# Fitting a nanobody to the strand edge of HypA

The surface this nanobody covers combines a beta strand, the side of a helix and a nearby loop, mixing greasy side chains with charged ones. It belongs to HypA, a hydrogenase nickel incorporation protein from Actinomycetota. Nothing here rests on binding measurements: every structure and effect is a prediction.

Target sequence: MHEAHTASDLVRTAGVVALDEGAERVVSLTVRVGSLSHIDPESLRHQIEWHAKGTVVEGARVEVETGPPFSVDEPDRHASEVVLVSVDVGS

Starting nanobody: QVQLVESGGGLVQPGRSLRLSCAASGYSSYYFYMAWYRQAPGKQRELVASIEVNARTDYADSVKGRFTISRDNGKNTVYLQMNSLKPEDTAVYYCNVGLGDYWGQGTQVTVSS

The two are predicted to dock like this:
């Protein structure tokens, strides 16, 4: 499933950040869903939570942002993407 | 609360260089997207350069070949090396992280004879 693949990549990337920083876990992560990506934010959230089990990401708050609406005047270069915006780490 | 502190701005002659830096402070966040924007008087804020955690970069056409964005590995510090400065580069330069979520207060760059 497309959302499942994206969620797995997001969890893996967040976990690498925590390990590289010497943190014990990921406290939260923020993901942005482009307005033209056609990905359901709630489905993505559940897929992230599922893939986080057994990793340093388990139990983290998952914040899902929606990118700016379509605009011909100010196009969003991430409009068709799901991107990892930030990771908060902790002990 | 994320706070961004820019430094490195100043007054320089055309053809000279400046290095801007920006550090996030007071927070255990790791940002995957960092950028520099600039705003000249009477103009809209424009993207100058952006960088992702995997070192992928993007530049405004007007600065390609002259400016280089970089970041510290594993830290929330972003740099802008500005070479061959021109009067049209005169602007307040702003640090941005989180794809627009957080902005610095800006540092003035003035390129003048």
């Amino acid at each position: 499933m497309h959302e499942a693949h994206t969620a797995s990549d997001l969890v893996r990337t967040a976990g690498v950040v925590a390990l590289d920083e010497g943190a014990e876990r990921v406290v939260s992560l923020t993901v942005r869903v482009g307005s033209l990506s056609h990905i359901d934010p709630e489905s993505l959230r559940h897929q992230i939570e599922w893939h986080a089990k057994g990793t340093v990401v388990e139990g983290a708050r998952v914040e899902v942002e929606t990118g700016p609406p379509f605009s011909v005047d100010e196009p969003d270069r991430h409009a068709s993407e799901v991107v990892l915006v930030s990771v908060d780490v902790g002990s | 609360q994320v706070q961004l502190v820019e430094s490195g701005g100043g007054l320089v002659q055309p053809g000279r260089s400046l290095r801007l830096s920006c550090a996030a402070s007071g927070y255990s966040s790791y940002y995957f997207y960092m950028a520099w924007y600039r705003q000249a008087p009477g103009k809209q804020r424009e993207l100058v350069a952006s960088i992702e955690v995997n070192a992928r970069t993007d530049y405004a056409d007007s600065v390609k070949g002259r400016f280089t964005i970089s970041r510290d590995n594993g830290k929330n510090t972003v740099y802008l090396q500005m070479n061959s400065l021109k009067p049209e580069d005169t602007a307040v330069y702003y640090c941005n992280v989180g794809l627009g979520d957080y902005w610095g207060q800006g540092t003035q760059v003035t390129v003048s004879s």

Residues are numbered sequentially along each chain, not by an antibody scheme. Mutations are always in the binder, and each round is built on and compared with the best design so far.

## 1. What do F32A and L99M do?

Prediction: The pair is deleterious. In CDR1, binder F32 contacts target T13, V17 and the strand from L84 to V87. Alanine keeps only L84 and a backbone hydrogen bond to V85. In CDR3, M99 adds contacts with target V83 and V85, but binder D101 loses its salt bridge to target R32. Emptying the hydrophobic site at 32 is a plausible cost.

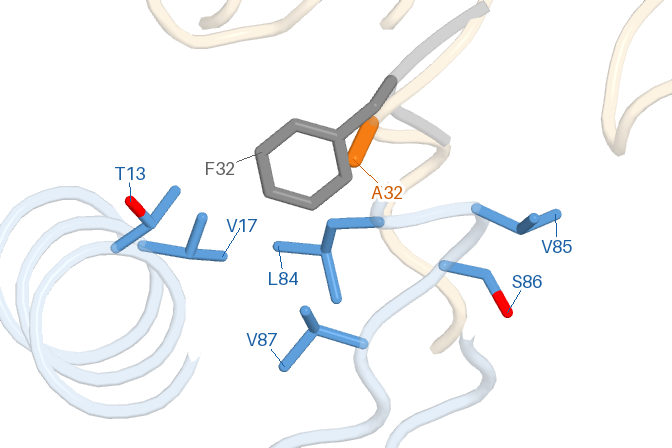
F32A near target V17 and L84 to V87, with the old side chain gray, the new one orange and target residues blue. Throughout, dashed lines are the polar contacts of just the one model drawn; the description keeps to bonds found in a majority of the models.

## 2. How do S29D, Y30L and Y31T fare?

Prediction: They strongly destabilize the complex. The pose shifts, and the backbone bond to target V87 passes from binder position 30 to 31, while the one from binder S28 to target V89 disappears. D29 loses serine's hydrogen bond to target D88, which may repel it. CDR1 seems to slip along the strand.

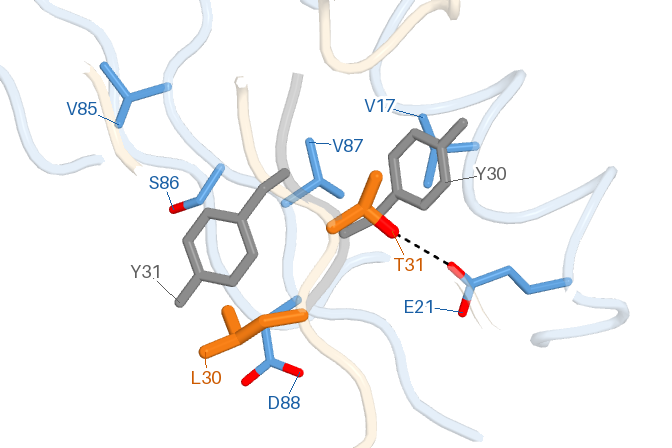
Y30L and Y31T with target V17, E21 and V85 to D88.

## 3. What follows from Y31F, S50D and L99V?

Prediction: A large loss. Beforehand, binder Y31 rests on target S86, S50 in CDR2 grazes target R77, and L99 lies against target R32 and H78. The mutant has no reliable modelled pose, so contacts cannot explain the result.

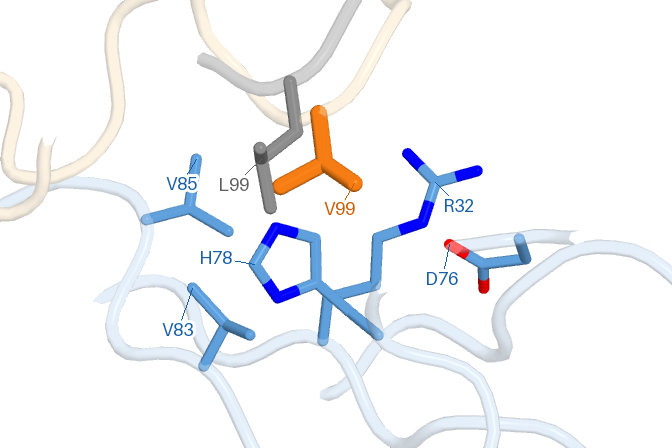
L99V with target R32, H78, V83 and V85.

## 4. What about F32M alone?

Prediction: This mutation is beneficial, and it is carried forward. Methionine gives up target T13 and S86 but keeps V17, L84, V85 and V87, along with the backbone bond to V85. Its flexible chain may settle between helix and strand more comfortably than a rigid ring.

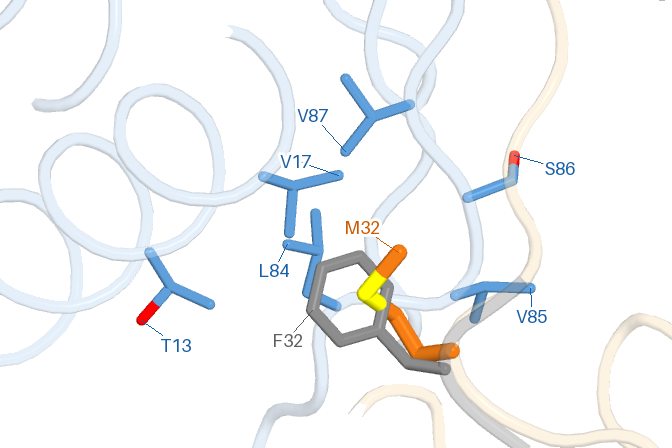
F32M with target T13, V17 and L84 to V87.

## 5. What happens with S29R and Y30I?

Prediction: Together they stabilize the complex, and both are kept. R29 turns a hydrogen bond with target D88 into a salt bridge and also lies across S86. I30 preserves the tyrosine's contacts with target V17, E21 and V89 and its backbone bond to V87. The charge pair is an appealing explanation, though neither mutation is tested alone.

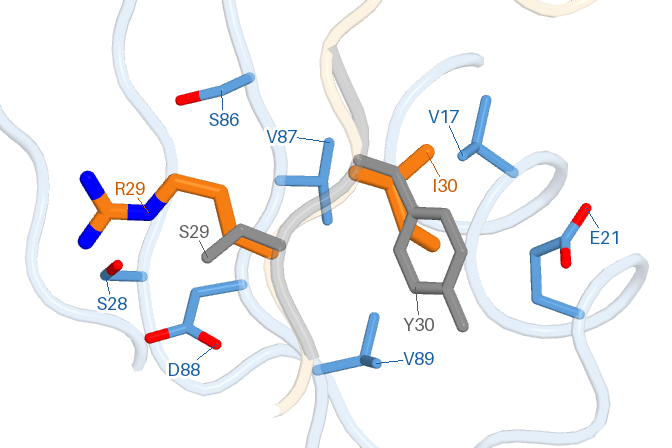
Y30I and S29R with target V17, E21 and S86 to V89.

## 6. Where do I30V and L99D lead?

Prediction: The variant is expected to be a weaker binder. Valine, one carbon shorter, no longer reaches target V89. D99 gains salt bridges to target R32 and R77 and a hydrogen bond to H78, but loses leucine's contact with V83. The new polar bonds may not repay the lost hydrophobic packing.

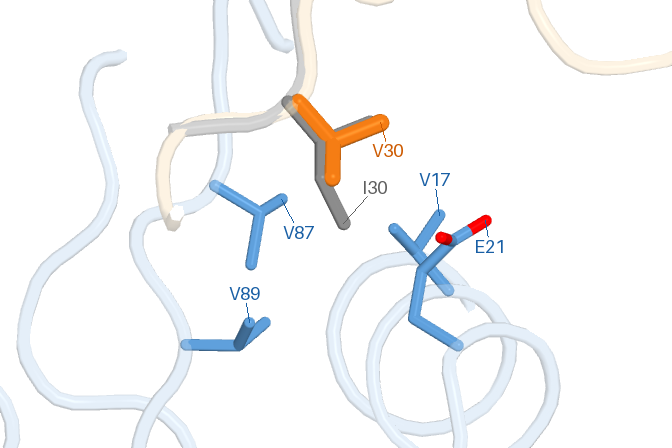
I30V with target V17, E21, V87 and V89.

## 7. What is the effect of D101S?

Prediction: It is damaging. Binder D101, in CDR3, forms a salt bridge with target R32 while sitting near the like-charged E65. Serine removes that repulsion but offers R32 only a hydrogen bond. The salt bridge appears to be worth its awkward neighbor.

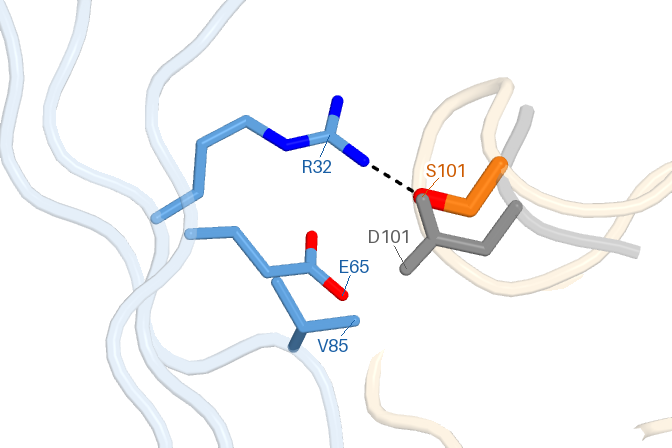
D101S with target R32, E65 and V85.

## 8. How does the complex take S28F, I30L and L99Y?

Prediction: The trio destabilizes it. F28 contacts target V89 much as serine does, whereas L30 loses touch with that residue. Y99 stays against target H78 and V83, but the backbone bonds from binder positions 98 and 99 to target R32 both vanish. The ring may push CDR3 out of place.

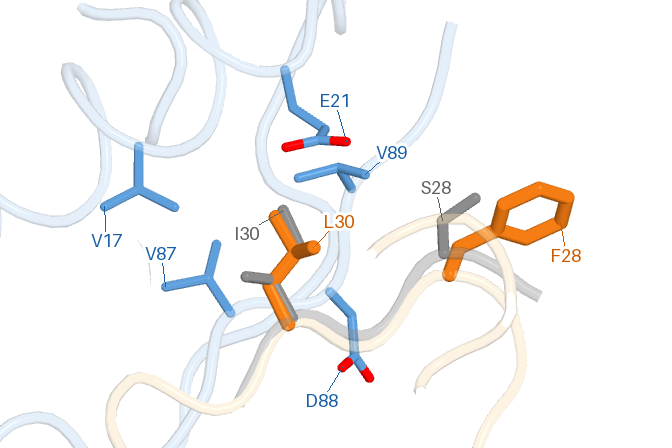
I30L and S28F with target V17, E21 and V87 to V89.

## 9. What comes of R29N and D101K?

Prediction: A loss. N29 hydrogen-bonds to target S86 but cannot keep the salt bridge to D88, and neighboring binder S28 lets go of target V89. K101 switches partners from target R32 to E65. That one new charge pair apparently fails to replace the two removed.

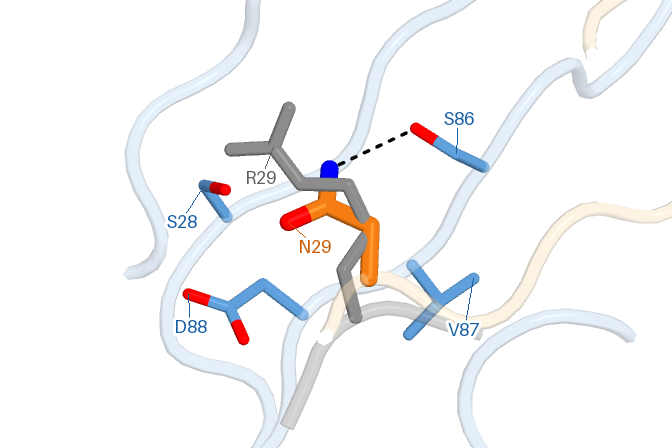
R29N with target S86, V87 and D88.

## 10. What do Y33Q, L99S and D101E bring?

Prediction: They are highly deleterious. Q33, at the end of CDR1, leaves target V83 and only brushes R77. S99 retains its backbone bond to target R32 but loses H78 and V83. Since E101 keeps aspartate's charge interactions, the uncovering of this patch is the likelier cause.

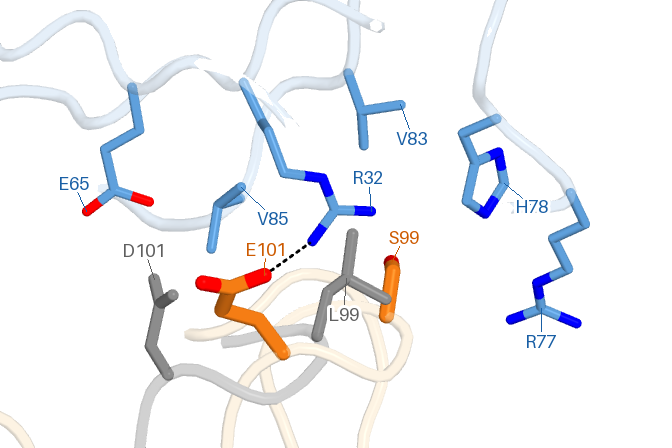
L99S and D101E with target R32, E65, H78 and V83.

## 11. How do I30A, L99I and D101Y turn out?

Prediction: The combination is severely damaging. It shrinks the side chain facing target V17 and V89, reshapes the one over H78 and V83, and removes the charge paired with target R32. No dependable pose emerges, leaving the cause unresolved.

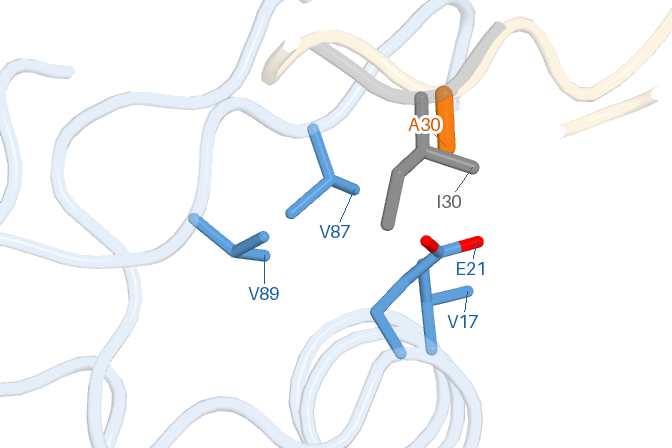
I30A with target V17, E21, V87 and V89.

## 12. What if I30R joins L99Y?

Prediction: A much weaker binder is expected. R30 gains a salt bridge to target E21 but loses V89. As in round 8, Y99 comes with the loss of both CDR3 backbone bonds to target R32. A charge may also be a poor fit beside the target's valines.

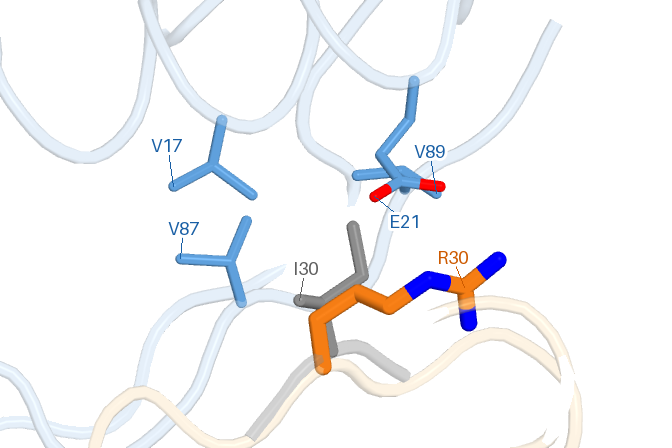
I30R with target V17, E21, V87 and V89.

## 13. What do S28Y, I30T and Y31G change?

Prediction: They greatly destabilize the complex. The pose moves, Y28 has no lasting target contact, and T30 loses target V89. G31 leaves target S86 and takes over the backbone bond to V87, echoing the slip in round 2. Binder M32 also loses target V17 and L84.

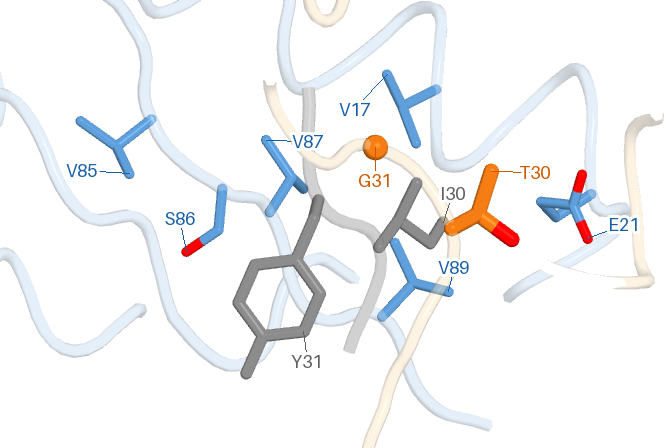
I30T and Y31G with target V17, E21, V85 to V87 and V89.

## 14. How do M32F and Y33V compare?

Prediction: This pairing is deleterious. The restored F32 contacts target L84 and V85 but misses V17, and binder I30 loses target V89. V33 drops the tyrosine's contact with target V83 and finds no steady partner. The result fits round 4's preference for methionine, although V33 may contribute.

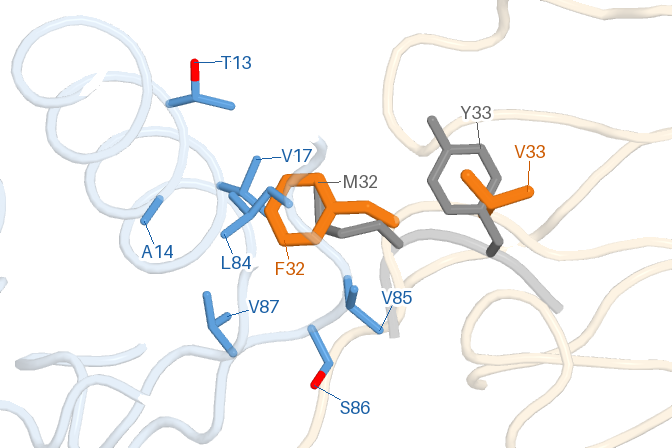
M32F and Y33V with target T13, V17 and L84 to V87.

## 15. What results from S28D, Y31H and L99K?

Prediction: The loss is large. D28 keeps serine's hold on target V89, but H31 only skims V85 and S86. K99 loses target V83 and the backbone bond to R32. Lysine is probably unwelcome so close to the target's R32 and R77.

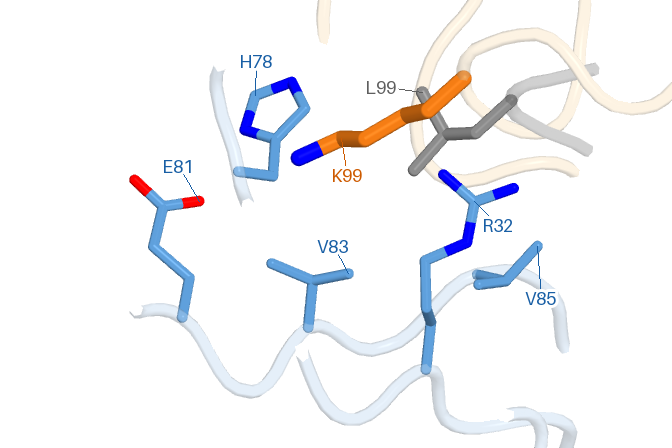
L99K with target R32, H78, V83 and V85.

## 16. What about Y31N, M32I and G98L?

Prediction: These are strongly damaging. I32 matches methionine's contacts, while N31 makes only glancing contact with the target strand. In CDR3, L98 reaches target H78 but loses glycine's backbone bond to target R32, and binder D101 loses its salt bridge there. The loop may lack room for a side chain at 98.

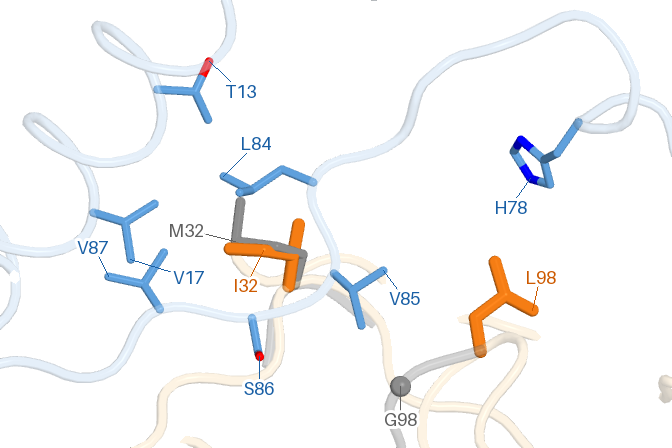
M32I and G98L with target V17, H78 and L84 to V87.

## 17. Where do S28N, Y33E and A55G take the design?

Prediction: The set is advantageous, and all three are carried forward. N28 keeps the backbone bond and packing with target V89. E33 trades contact with target V83 for a salt bridge to R77, while position 55 in CDR2 has no steady contact before or after. The salt bridge is the most visible change, though its contribution is not isolated.

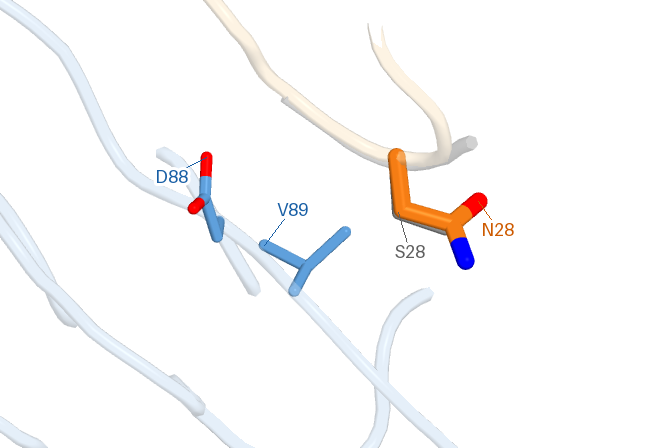
S28N with target D88 and V89.

## 18. What does Y31G do by itself?

Prediction: It is highly deleterious. Glycine cannot cover target S86 as tyrosine does. Its neighbors suffer too: binder R29 loses target S86, and M32 loses V17 and L84. This suggests that Y31 braces CDR1 in position, beyond making its own contact.

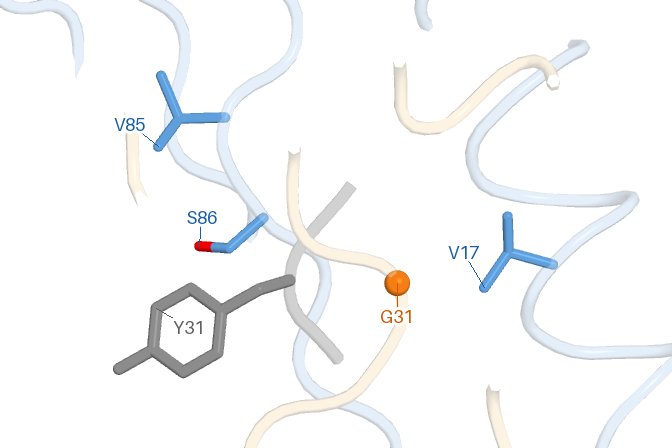
Y31G with target V17, V85 and S86.

## 19. How do Y31S, V53F and L99Q play out?

Prediction: They sharply destabilize the complex. F53 extends CDR2's contact from target V17 to D20 and E21, but S31 scarcely meets the strand, and Q99 exchanges target H78 and V83 for V85. Binder R29 loses its salt bridge to target D88, and N28 its backbone bond to V89. Again, CDR1 seems to loosen without Y31.

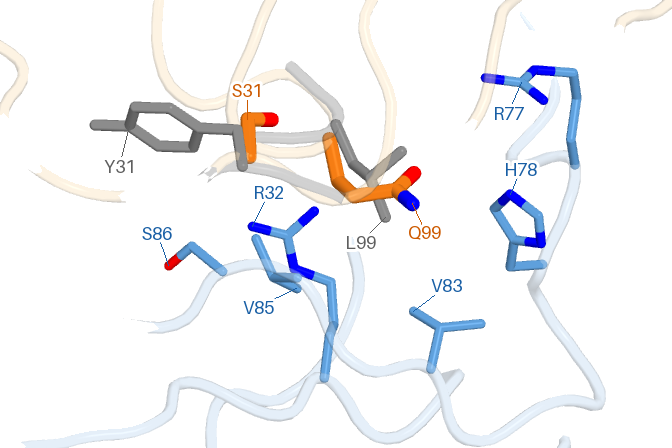
L99Q and Y31S with target R32, H78, V83 and S86.

## What this target wants

The best design overall comes from round 17 and carries S28N, S29R, Y30I, F32M, Y33E and A55G. It is predicted to be a far stronger binder than the start, with a confidently modelled interface.

Final nanobody: QVQLVESGGGLVQPGRSLRLSCAASGYNRIYMEMAWYRQAPGKQRELVASIEVNGRTDYADSVKGRFTISRDNGKNTVYLQMNSLKPEDTAVYYCNVGLGDYWGQGTQVTVSS

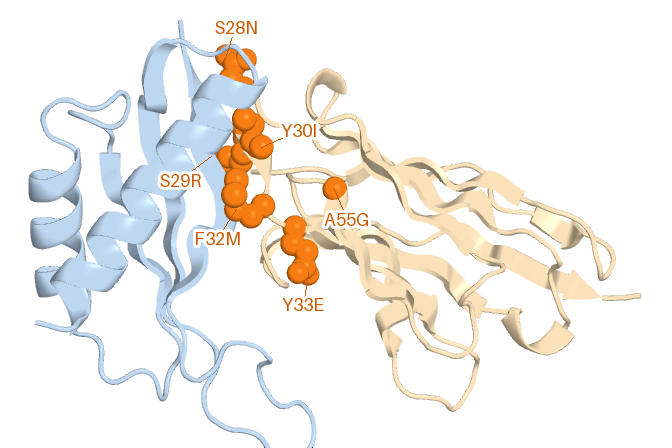
The final complex, with the target pale blue, the binder pale orange and side chains that differ from the start as orange spheres.

The predictions favor a CDR1 that runs along the target strand, with backbone bonds from binder positions 28, 30 and 32 to target V89, V87 and V85. Isoleucine at 30 spans target V17 and V89, and flexible methionine at 32 sits against V17 and L84. Tyrosine belongs at 31, over target S86. Every variant replacing it fares much worse, though only glycine is tested alone.

Around this core, the favored design pairs opposite charges: binder R29 with target D88, E33 with target R77, and D101 with target R32. In CDR3, G98 and L99 hold target R32 through their backbones, while the leucine covers target H78 and V83. No substitution at 99 appears in an improved design, but all come with other mutations.

The predictions argue against stripping away Y31, neutralizing D101, shifting the strand pairing, or giving up hydrophobic contacts at 30 and 99 for extra salt bridges.